# Substitutions in an antibody Fv against a bacterial nuclease

The target is a bacterial nuclease, with the sequence: MREKQIEQKLVKEIKKLNGLCLKLTCPGFAGMPDRLILLPTGRIGFVEVKRKGEKPRPIQITRHKLLKSLGFKVYVLDDEKQIKEVIRNILGGDA

The starting Fv, numbered sequentially along each chain, is: VH: QVQLQESGPGLVKPSETLSLTCTVSGFSVREANWHWVRQAPGKGLEWLGVINISLNTNYNTPFTSRLTISVDTSKNQFSLKLSSVTAADTAVYYCARDDLFSLDHWGQGTLVTVSS VL: EIVLTQSPDFQSVTPKEKVTITCRASQSVYFILHWYQQKPDQSPKLLIKHASTLVSGIPSRFSGSGSGTDFTLTINSLEAEDAATYYCQQNLRYPVTFGQGTKLEIK

Predicted complex (target, then binder):
């Protein structure tokens, strides 16, 4: 499954919830997740999109740990079947 | 389009296992989360459990020891087994599709009576 | 467990009048609250999803509002066919829960 197809599906699903799935670019701060998810009632999450079975690079792992230490939700998405559960987790629901 | 239909015995004896099947048409059973909900005569809706796309389940607390939800991909079905039934399990049983947290399609419901 | 408390339990209403049904959650469900209509001897039917989104095919006299813990279903001009029991439902946290229901009857 191609990374771009998974990412496009994520954008579409977030839009159905009246949210924004923004491409995140942080010059000078490498390894930030690909997508910033903004959902109604002020819910925020970060998503790193990967090809099936592909793992985050070491710098990305470092950034994910940093974001989690600040209290933010960060997920790695490598299968479109994960999208709905990632959204539930960003919203603070049970897995 | 998407249709769900419950099937199974309408009468089950106390202490036995209630077994129901939901047949899904117009949509792949592998591509959504699927719920079972019941309604005792004259009562409100009671959630029983869900099976998600990854085949993980979550059951309502009173049913955790008695309830099994499973998927049969080859028949495009999902099913419910509720063991050790009593008269309190007499209800109309519904299957439903979960689409982004809402239950957007429901079966017609099937009455199951638990009686000797 | 998140308890959903509807108000009122029962209401007898004259056609053409505005009806308001409330649902209060014991803890925040954000916008993950849905409304269902159930007519006698029928399956529940989804009316409003995600607090305020009208489902395709549902008459525009139905609307939903609220977020967090306090939610409202409104029927702006009641029709005879709207006599039914209405349920709110949250699906953010397991167990999924429903309100106790609000029965509307025509006077």
């Amino acid at each position: 499954m191609r990374e771009k197809q998974i990412e496009q599906k994520l954008v579409k699903e977030i839009k159905k919830l009246n949210g924004l799935c923004l491409k995140l670019t942080c010059p000078g701060f490498a390894g930030m997740p690909d997508r910033l998810i903004l959902l109604p009632t002020g819910r925020i999450g970060f998503v790193e999109v990967k090809r099936k079975g592909e793992k985050p690079r070491p710098i990305q792992i470092t950034r994910h740990k940093l974001l989690k230490s600040l209290g933010f939700k960060v997920y790695v998405l490598d299968d479109e079947k994960q999208i709905k559960e990632v959204i539930r987790n960003i919203l603070g629901g049970d897995a | 389009q998407v249709q769900l239909q419950e099937s199974g015995p309408g009468l089950v004896k106390p202490s036995e296992t209630l077994s129901l099947t939901c047949t899904v048409s117009g949509f792949s059973v592998r591509e959504a989360n699927w719920h079972w909900v019941r309604q005792a005569p004259g009562k409100g809706l009671e959630w029983l459990g869900v099976i998600n796309i990854s085949l993980n389940t979550n059951y309502n607390t009173p049913f955790t020891s008695r309830l099994t939800i499973s998927v049969d991909t080859s028949k495009n079905q999902f099913s419910l087994k509720l063991s050790s039934v009593t008269a309190a399990d007499t209800a109309v049983y519904y299957c439903a599709r979960d689409d982004l947290f809402s239950l957007d399609h429901w079966g017609q419901g099937t009455l199951v009576t638990v009686s000797s | 467990e998140i308890v959903l408390t509807q108000s009122p339990d029962f209401q007898s209403v004259t056609p053409k009048e505005k009806v308001t049904i409330t649902c209060r959650a014991s803890q925040s469900v954000y916008f993950i609250l849905h409304w269902y209509q159930q007519k006698p001897d029928q399956s529940p039917k989804l009316l409003i999803k995600h607090a305020s989104t009208l489902v395709s095919g549902i008459p525009s006299r139905f609307s939903g509002s609220g977020s967090g813990t306090d939610f409202t279903l409104t029927i702006n001009s009641l029709e005879a066919e709207d006599a039914a029991t209405y349920y709110c439902q949250q699906n953010l946290r397991y167990p999924v829960t429903f309100g106790q229901g609000t029965k509307l009857e025509i006077k």

All structures and binding effects described here are computed, and only experiment could confirm them.

## Round 1: VL L92N

With VL L92N on the binder, predicted binding falls relative to the starting design. VL L92, in CDR-L3, lies against target L91 and G93 and hydrogen-bonds through its backbone to target R88. Asparagine is similar in size but polar, so it probably suits this nonpolar contact less well, although the variant cannot be placed reliably on the target. The starting design remains the running best.

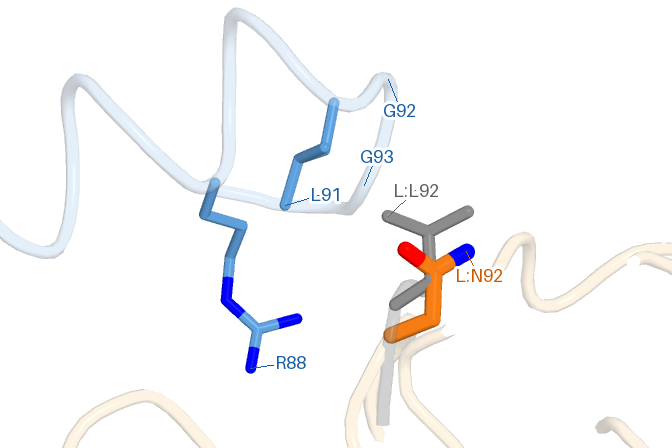
VL L92N beside target R88, L91, G92 and G93, with the old side chain in gray, the new one in orange and target residues in blue. In every panel, a dashed line is a polar contact in that particular model; the text counts only contacts that most of the models share.

## Round 2: VH F101W

Applied to the running best, VH F101W is predicted to disfavor binding. VH F101, in CDR-H3, rests on I87, R88 and L91 of a target helix. The larger indole ring may not fit the space that phenylalanine occupies, but the modelled complex is too uncertain to show this. Phenylalanine stays.

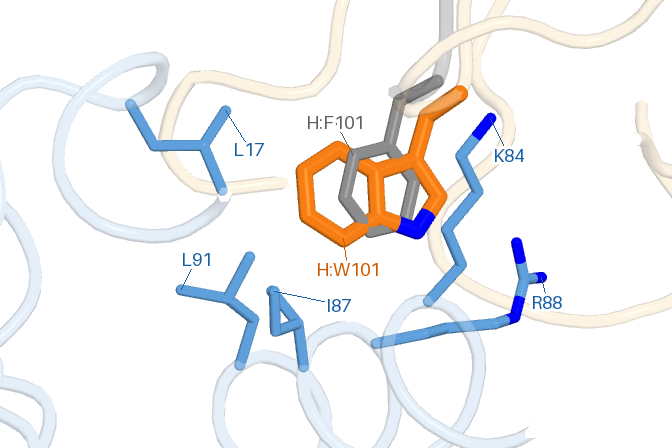
VH F101W with target L17, K84, I87, R88 and L91.

## Round 3: VH N52R

The substitution is VH N52R, and the binder's predicted hold on the target becomes much tighter. The CDR-H2 asparagine only grazes target E85, whereas the longer, positively charged arginine forms a salt bridge with it. Elsewhere, VH L100 gains contact with target K84, and VL F31 with target T41. The charge pair and the added packing may both contribute, and VH R52 is carried forward.

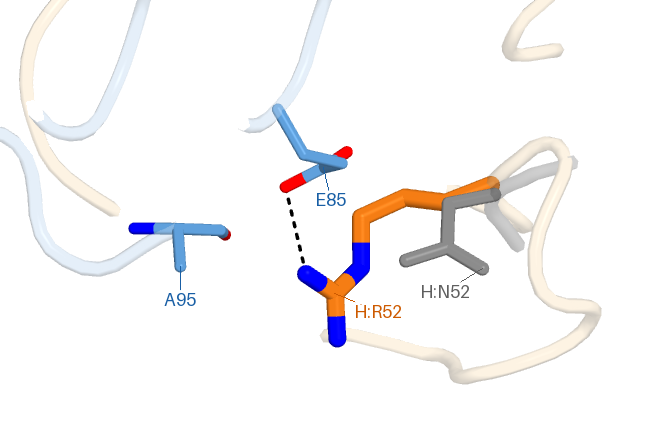
VH N52R near target E85 and A95.

## Round 4: VL Y30Q

In this model, VL Y30Q appears to leave the binder better at binding the target. The CDR-L1 tyrosine lies against target T41 and R43. Glutamine contacts target T41 and L91 and adds a hydrogen bond to T41, suggesting that this site rewards a flexible polar partner for the threonine. The gain comes even though VH L100 loses contact with target K84, and VH F101 with target L17 and L91. VL Q30 joins the running best.

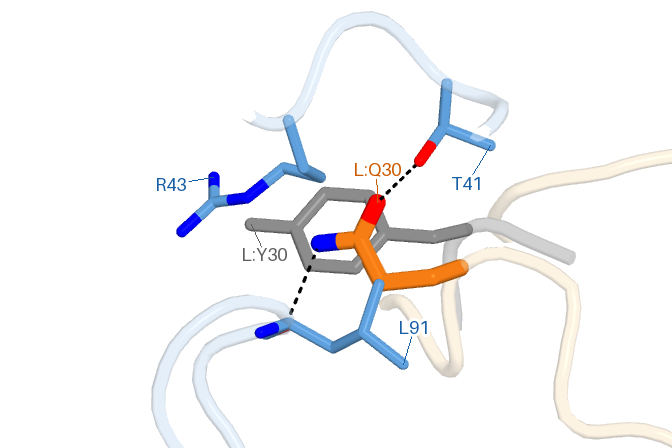
VL Y30Q with target T41, R43 and L91.

## Round 5: VH F101T

VH F101T on the binder sends predicted binding far below that of the running best. At this stage the phenylalanine ring covers target I87 and R88. Threonine is short, branched and partly polar, and probably cannot span that surface, though no dependable structure is obtained for the variant. The substitution is dropped.

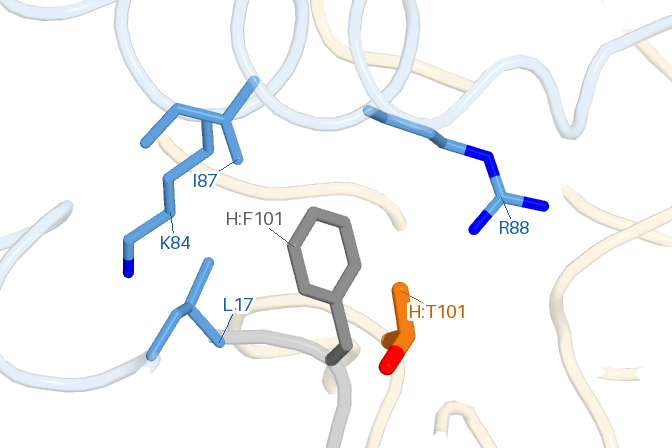
VH F101T among target L17, K84, I87 and R88.

## Round 6: VL L92H

Applied to the running best, VL L92H disfavors binding in the model. Histidine preserves the backbone hydrogen bond to target R88 and the contact with target L91, but it touches target G92 instead of G93 and lacks the leucine's main-chain hydrogen bond with target D94.

Other hydrogen bonds also shift. VH D98, VL Q30 and VL N91 gain bonds to target K84, R43 and R88 respectively, while VL Y94 loses its bond to target R88. These mixed changes do not clearly explain the decline, and leucine is retained.

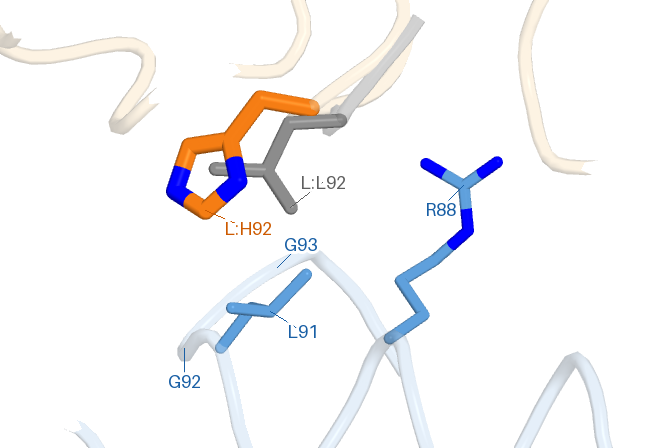
VL L92H beside target R88, L91, G92 and G93.

## Round 7: VL F31N

The substitution is VL F31N, and its computed effect is a much looser hold on the target. VL F31, in CDR-L1, nestles among target L17, P40, T41 and L91, a largely nonpolar patch. Asparagine only brushes target L17 and P40, and neighboring VL Q30 loses its packing against target T41 while gaining a hydrogen bond to target R43. Leaving the patch poorly covered is the likely cost. The running best is unchanged.

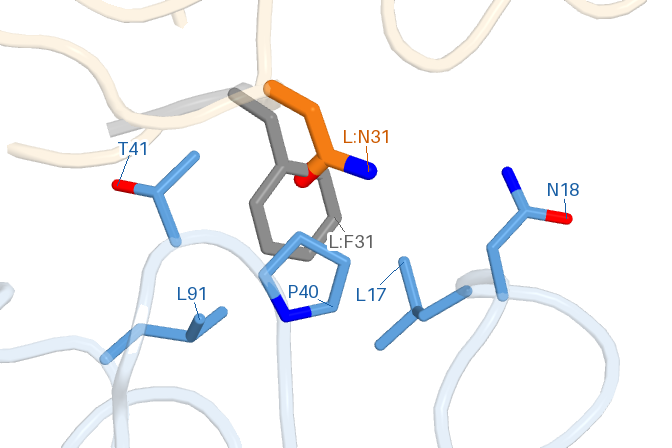
VL F31N with target L17, N18, P40, T41 and L91.

## Round 8: VL F31Y

In this model, VL F31Y appears to leave the binder worse at binding the target. Tyrosine hydrogen-bonds to the backbone of target L17 and still meets target P40, but gives up the phenylalanine's packing against target L17, T41 and L91. VL Q30 also loses packing against target T41, while VH F101 picks up target L17. Accommodating the hydroxyl may displace the ring, at a cost the new bond does not repay. Phenylalanine is kept.

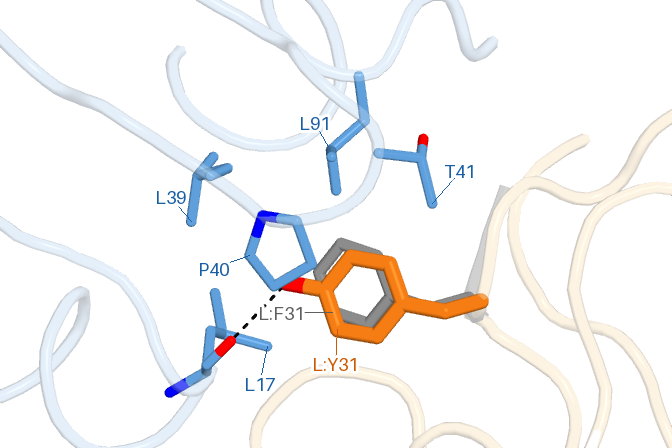
VL F31Y with target L17, L39, P40, T41 and L91.

## Round 9: VH R52N

With VH R52N on the binder, predicted binding is about level with the running best. The restored asparagine makes no lasting contact with the target, and the salt bridge to target E85 disappears. The contacts do not explain why this matters so little after the large gain in round 3. The binder now carries VL Q30, so the value of arginine may depend on context, or the estimates may be imprecise. VH R52 stays.

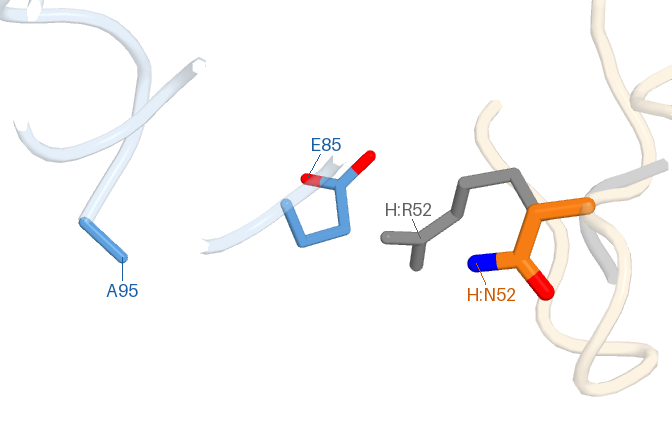
VH R52N near target E85 and A95.

## Round 10: VH R52F

Applied to the running best, VH R52F is predicted to disfavor binding strongly. Phenylalanine cannot reproduce the salt bridge to target E85, but neither can asparagine, which is tolerated. A rigid hydrophobic ring beside a charged surface is therefore the more plausible problem, although the variant's position on the target is uncertain. Arginine is again retained.

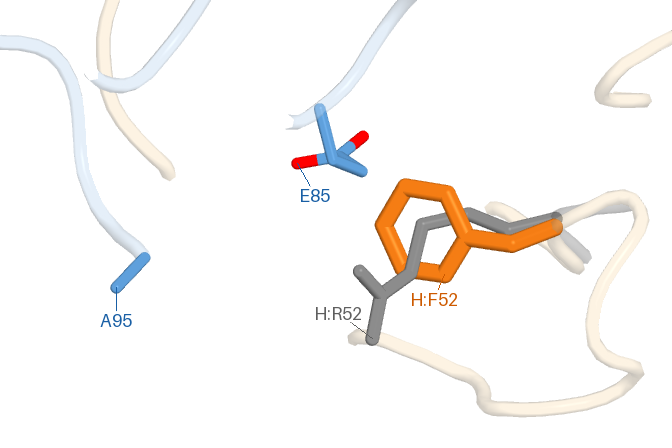
VH R52F with target E85 and A95.

## Round 11: VL Q30E

The substitution is VL Q30E, and the modelled hold on the target tightens. Glutamate has nearly the shape of glutamine and keeps both the hydrogen bond to target T41 and the packing against target T41 and L91. It also lies against target R43 and forms a salt bridge with it. The benefit probably comes from adding a complementary charge without disturbing the existing fit. VL E30 is carried forward.

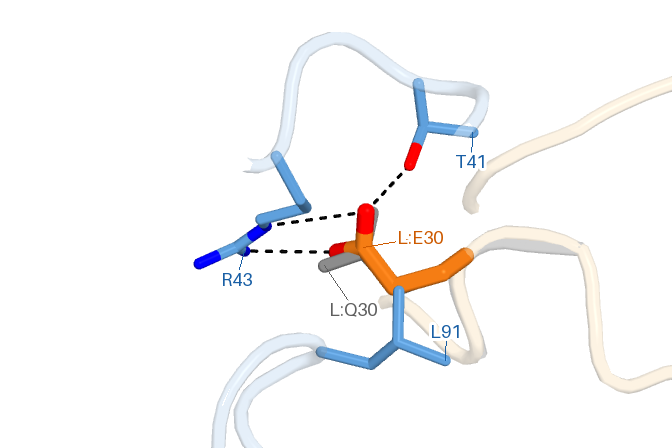
VL Q30E beside target T41, R43 and L91.

## Round 12: VH F101H

In this model, VH F101H appears to leave the binder far worse at binding the target. Histidine offers a flat ring, but one smaller and more polar than the phenyl group that sits on target I87 and R88. Its own contacts cannot be assigned with confidence. Together with the tryptophan and threonine variants, it suggests that both size and hydrophobicity matter here. The running best keeps VH F101.

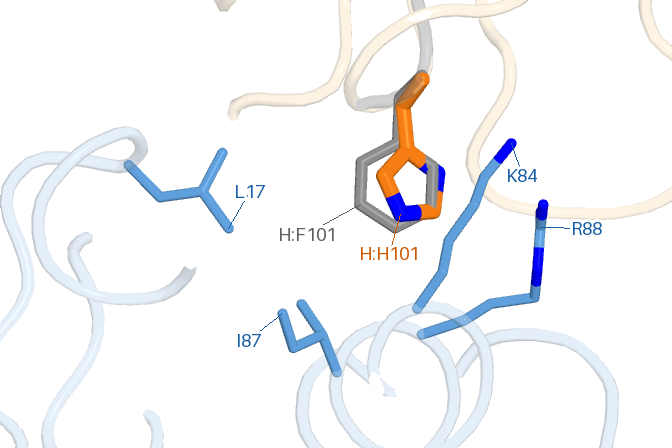
VH F101H, superimposed on the earlier design's pose, with target L17, K84, I87 and R88.

## Round 13: VH L100I

VH L100I on the binder lowers predicted binding relative to the running best. Both isomers contact target K16 and L17 from CDR-H3, and in the variant VH F101 also reaches target L17. Branching closer to the backbone might strain the loop, but the contacts themselves do not account for the loss. Leucine stays.

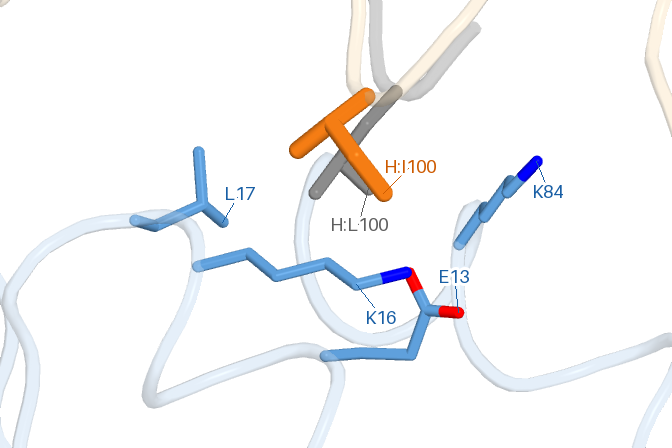
VH L100I with target E13, K16, L17 and K84.

## Round 14: VL F31Q

Applied to the running best, VL F31Q is expected to weigh heavily against binding. Where phenylalanine fits against target L17, P40, T41 and L91, glutamine makes only glancing contact with L17, P40 and L91. Adjacent VL E30 also loses its packing against target T41, R43 and L91. The ring thus seems both to cover the nonpolar patch and to help seat its neighbor. The substitution is not kept.

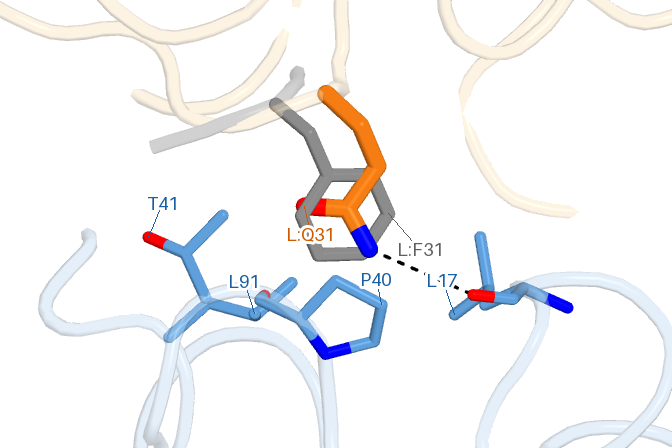
VL F31Q among target L17, P40, T41 and L91.

## Round 15: VL R93S

The substitution is VL R93S, and the predicted hold on the target loosens. In CDR-L3, arginine hydrogen-bonds to the backbone of target G92 and rests against target G93. Serine only skims target R88, G93 and D94, and is probably too short to engage this loop in the same way. VL R93 remains in the running best.

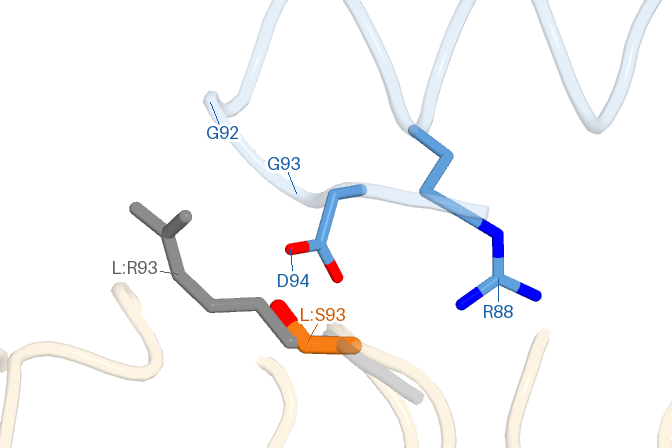
VL R93S with target R88, G92, G93 and D94.

## Round 16: VH N33D

In this model, VH N33D appears to make the binder better at binding the target. The CDR-H1 asparagine scarcely reaches target K84, whereas the similarly sized aspartate forms a salt bridge with it. Nearby, VH E31 gains a salt bridge with target K81. The aspartate also lies close to the like-charged target E85, but the new attractions seem to outweigh any repulsion. VH D33 is kept.

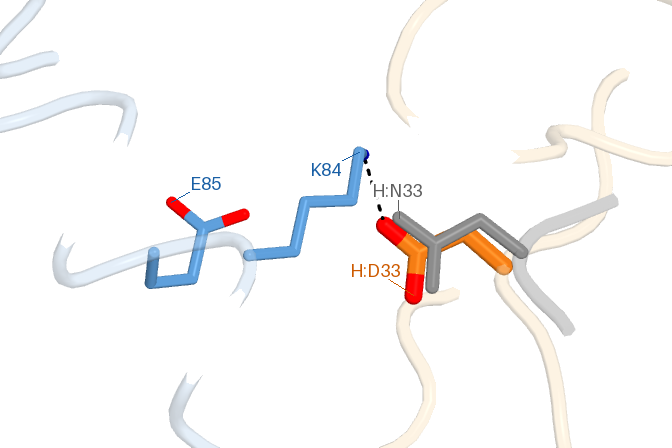
VH N33D beside target K84 and E85.

## VH N33D, VH N52R and VL Y30E together

The best design overall carries VH N33D, VH N52R and VL Y30E, the last reached by way of glutamine. It is predicted to bind far better than the starting design, and its interface is modelled with confidence.

Its sequence is: VH: QVQLQESGPGLVKPSETLSLTCTVSGFSVREADWHWVRQAPGKGLEWLGVIRISLNTNYNTPFTSRLTISVDTSKNQFSLKLSSVTAADTAVYYCARDDLFSLDHWGQGTLVTVSS VL: EIVLTQSPDFQSVTPKEKVTITCRASQSVEFILHWYQQKPDQSPKLLIKHASTLVSGIPSRFSGSGSGTDFTLTINSLEAEDAATYYCQQNLRYPVTFGQGTKLEIK

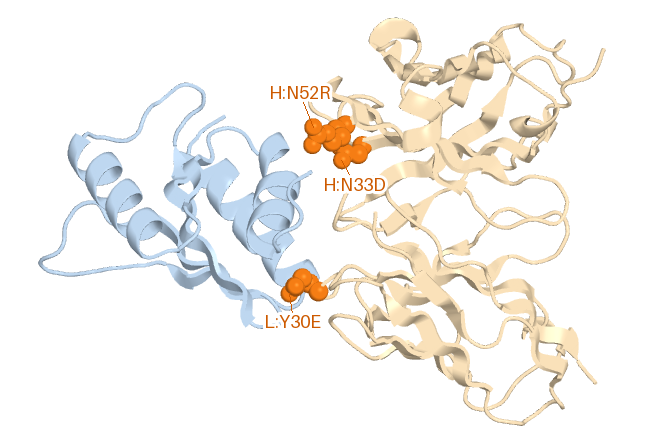
The whole final complex, with the target in pale blue, the binder in pale orange and the side chains that differ from the start as orange spheres.

The predictions favor a closely fitted hydrophobic center. VL F31 covers target L17, L39, P40, T41 and L91, while VH F101 lies along target K84, I87 and R88. Phenylalanine is preferred at both positions: the polar replacements tried cost a great deal, and even tyrosine at VL 31 or tryptophan at VH 101 lowers predicted binding. Leucine is favored over isoleucine at VH 100, facing target K16 and L17, and over asparagine or histidine at VL 92, facing target L91.

Around this center, the predictions favor complementary charges and hydrogen bonds. Glutamate at VL 30 pairs with target R43 and T41, aspartate at VH 33 with target K84, and arginine at VL 93 with the backbone of target G92. Arginine at VH 52 pairs with target E85, although its advantage over asparagine appears in only one of the two comparisons. The computed results argue against phenylalanine at VH 52, against shortening VL R93 to serine, and against trading central nonpolar packing for polar groups, even when a new hydrogen bond results.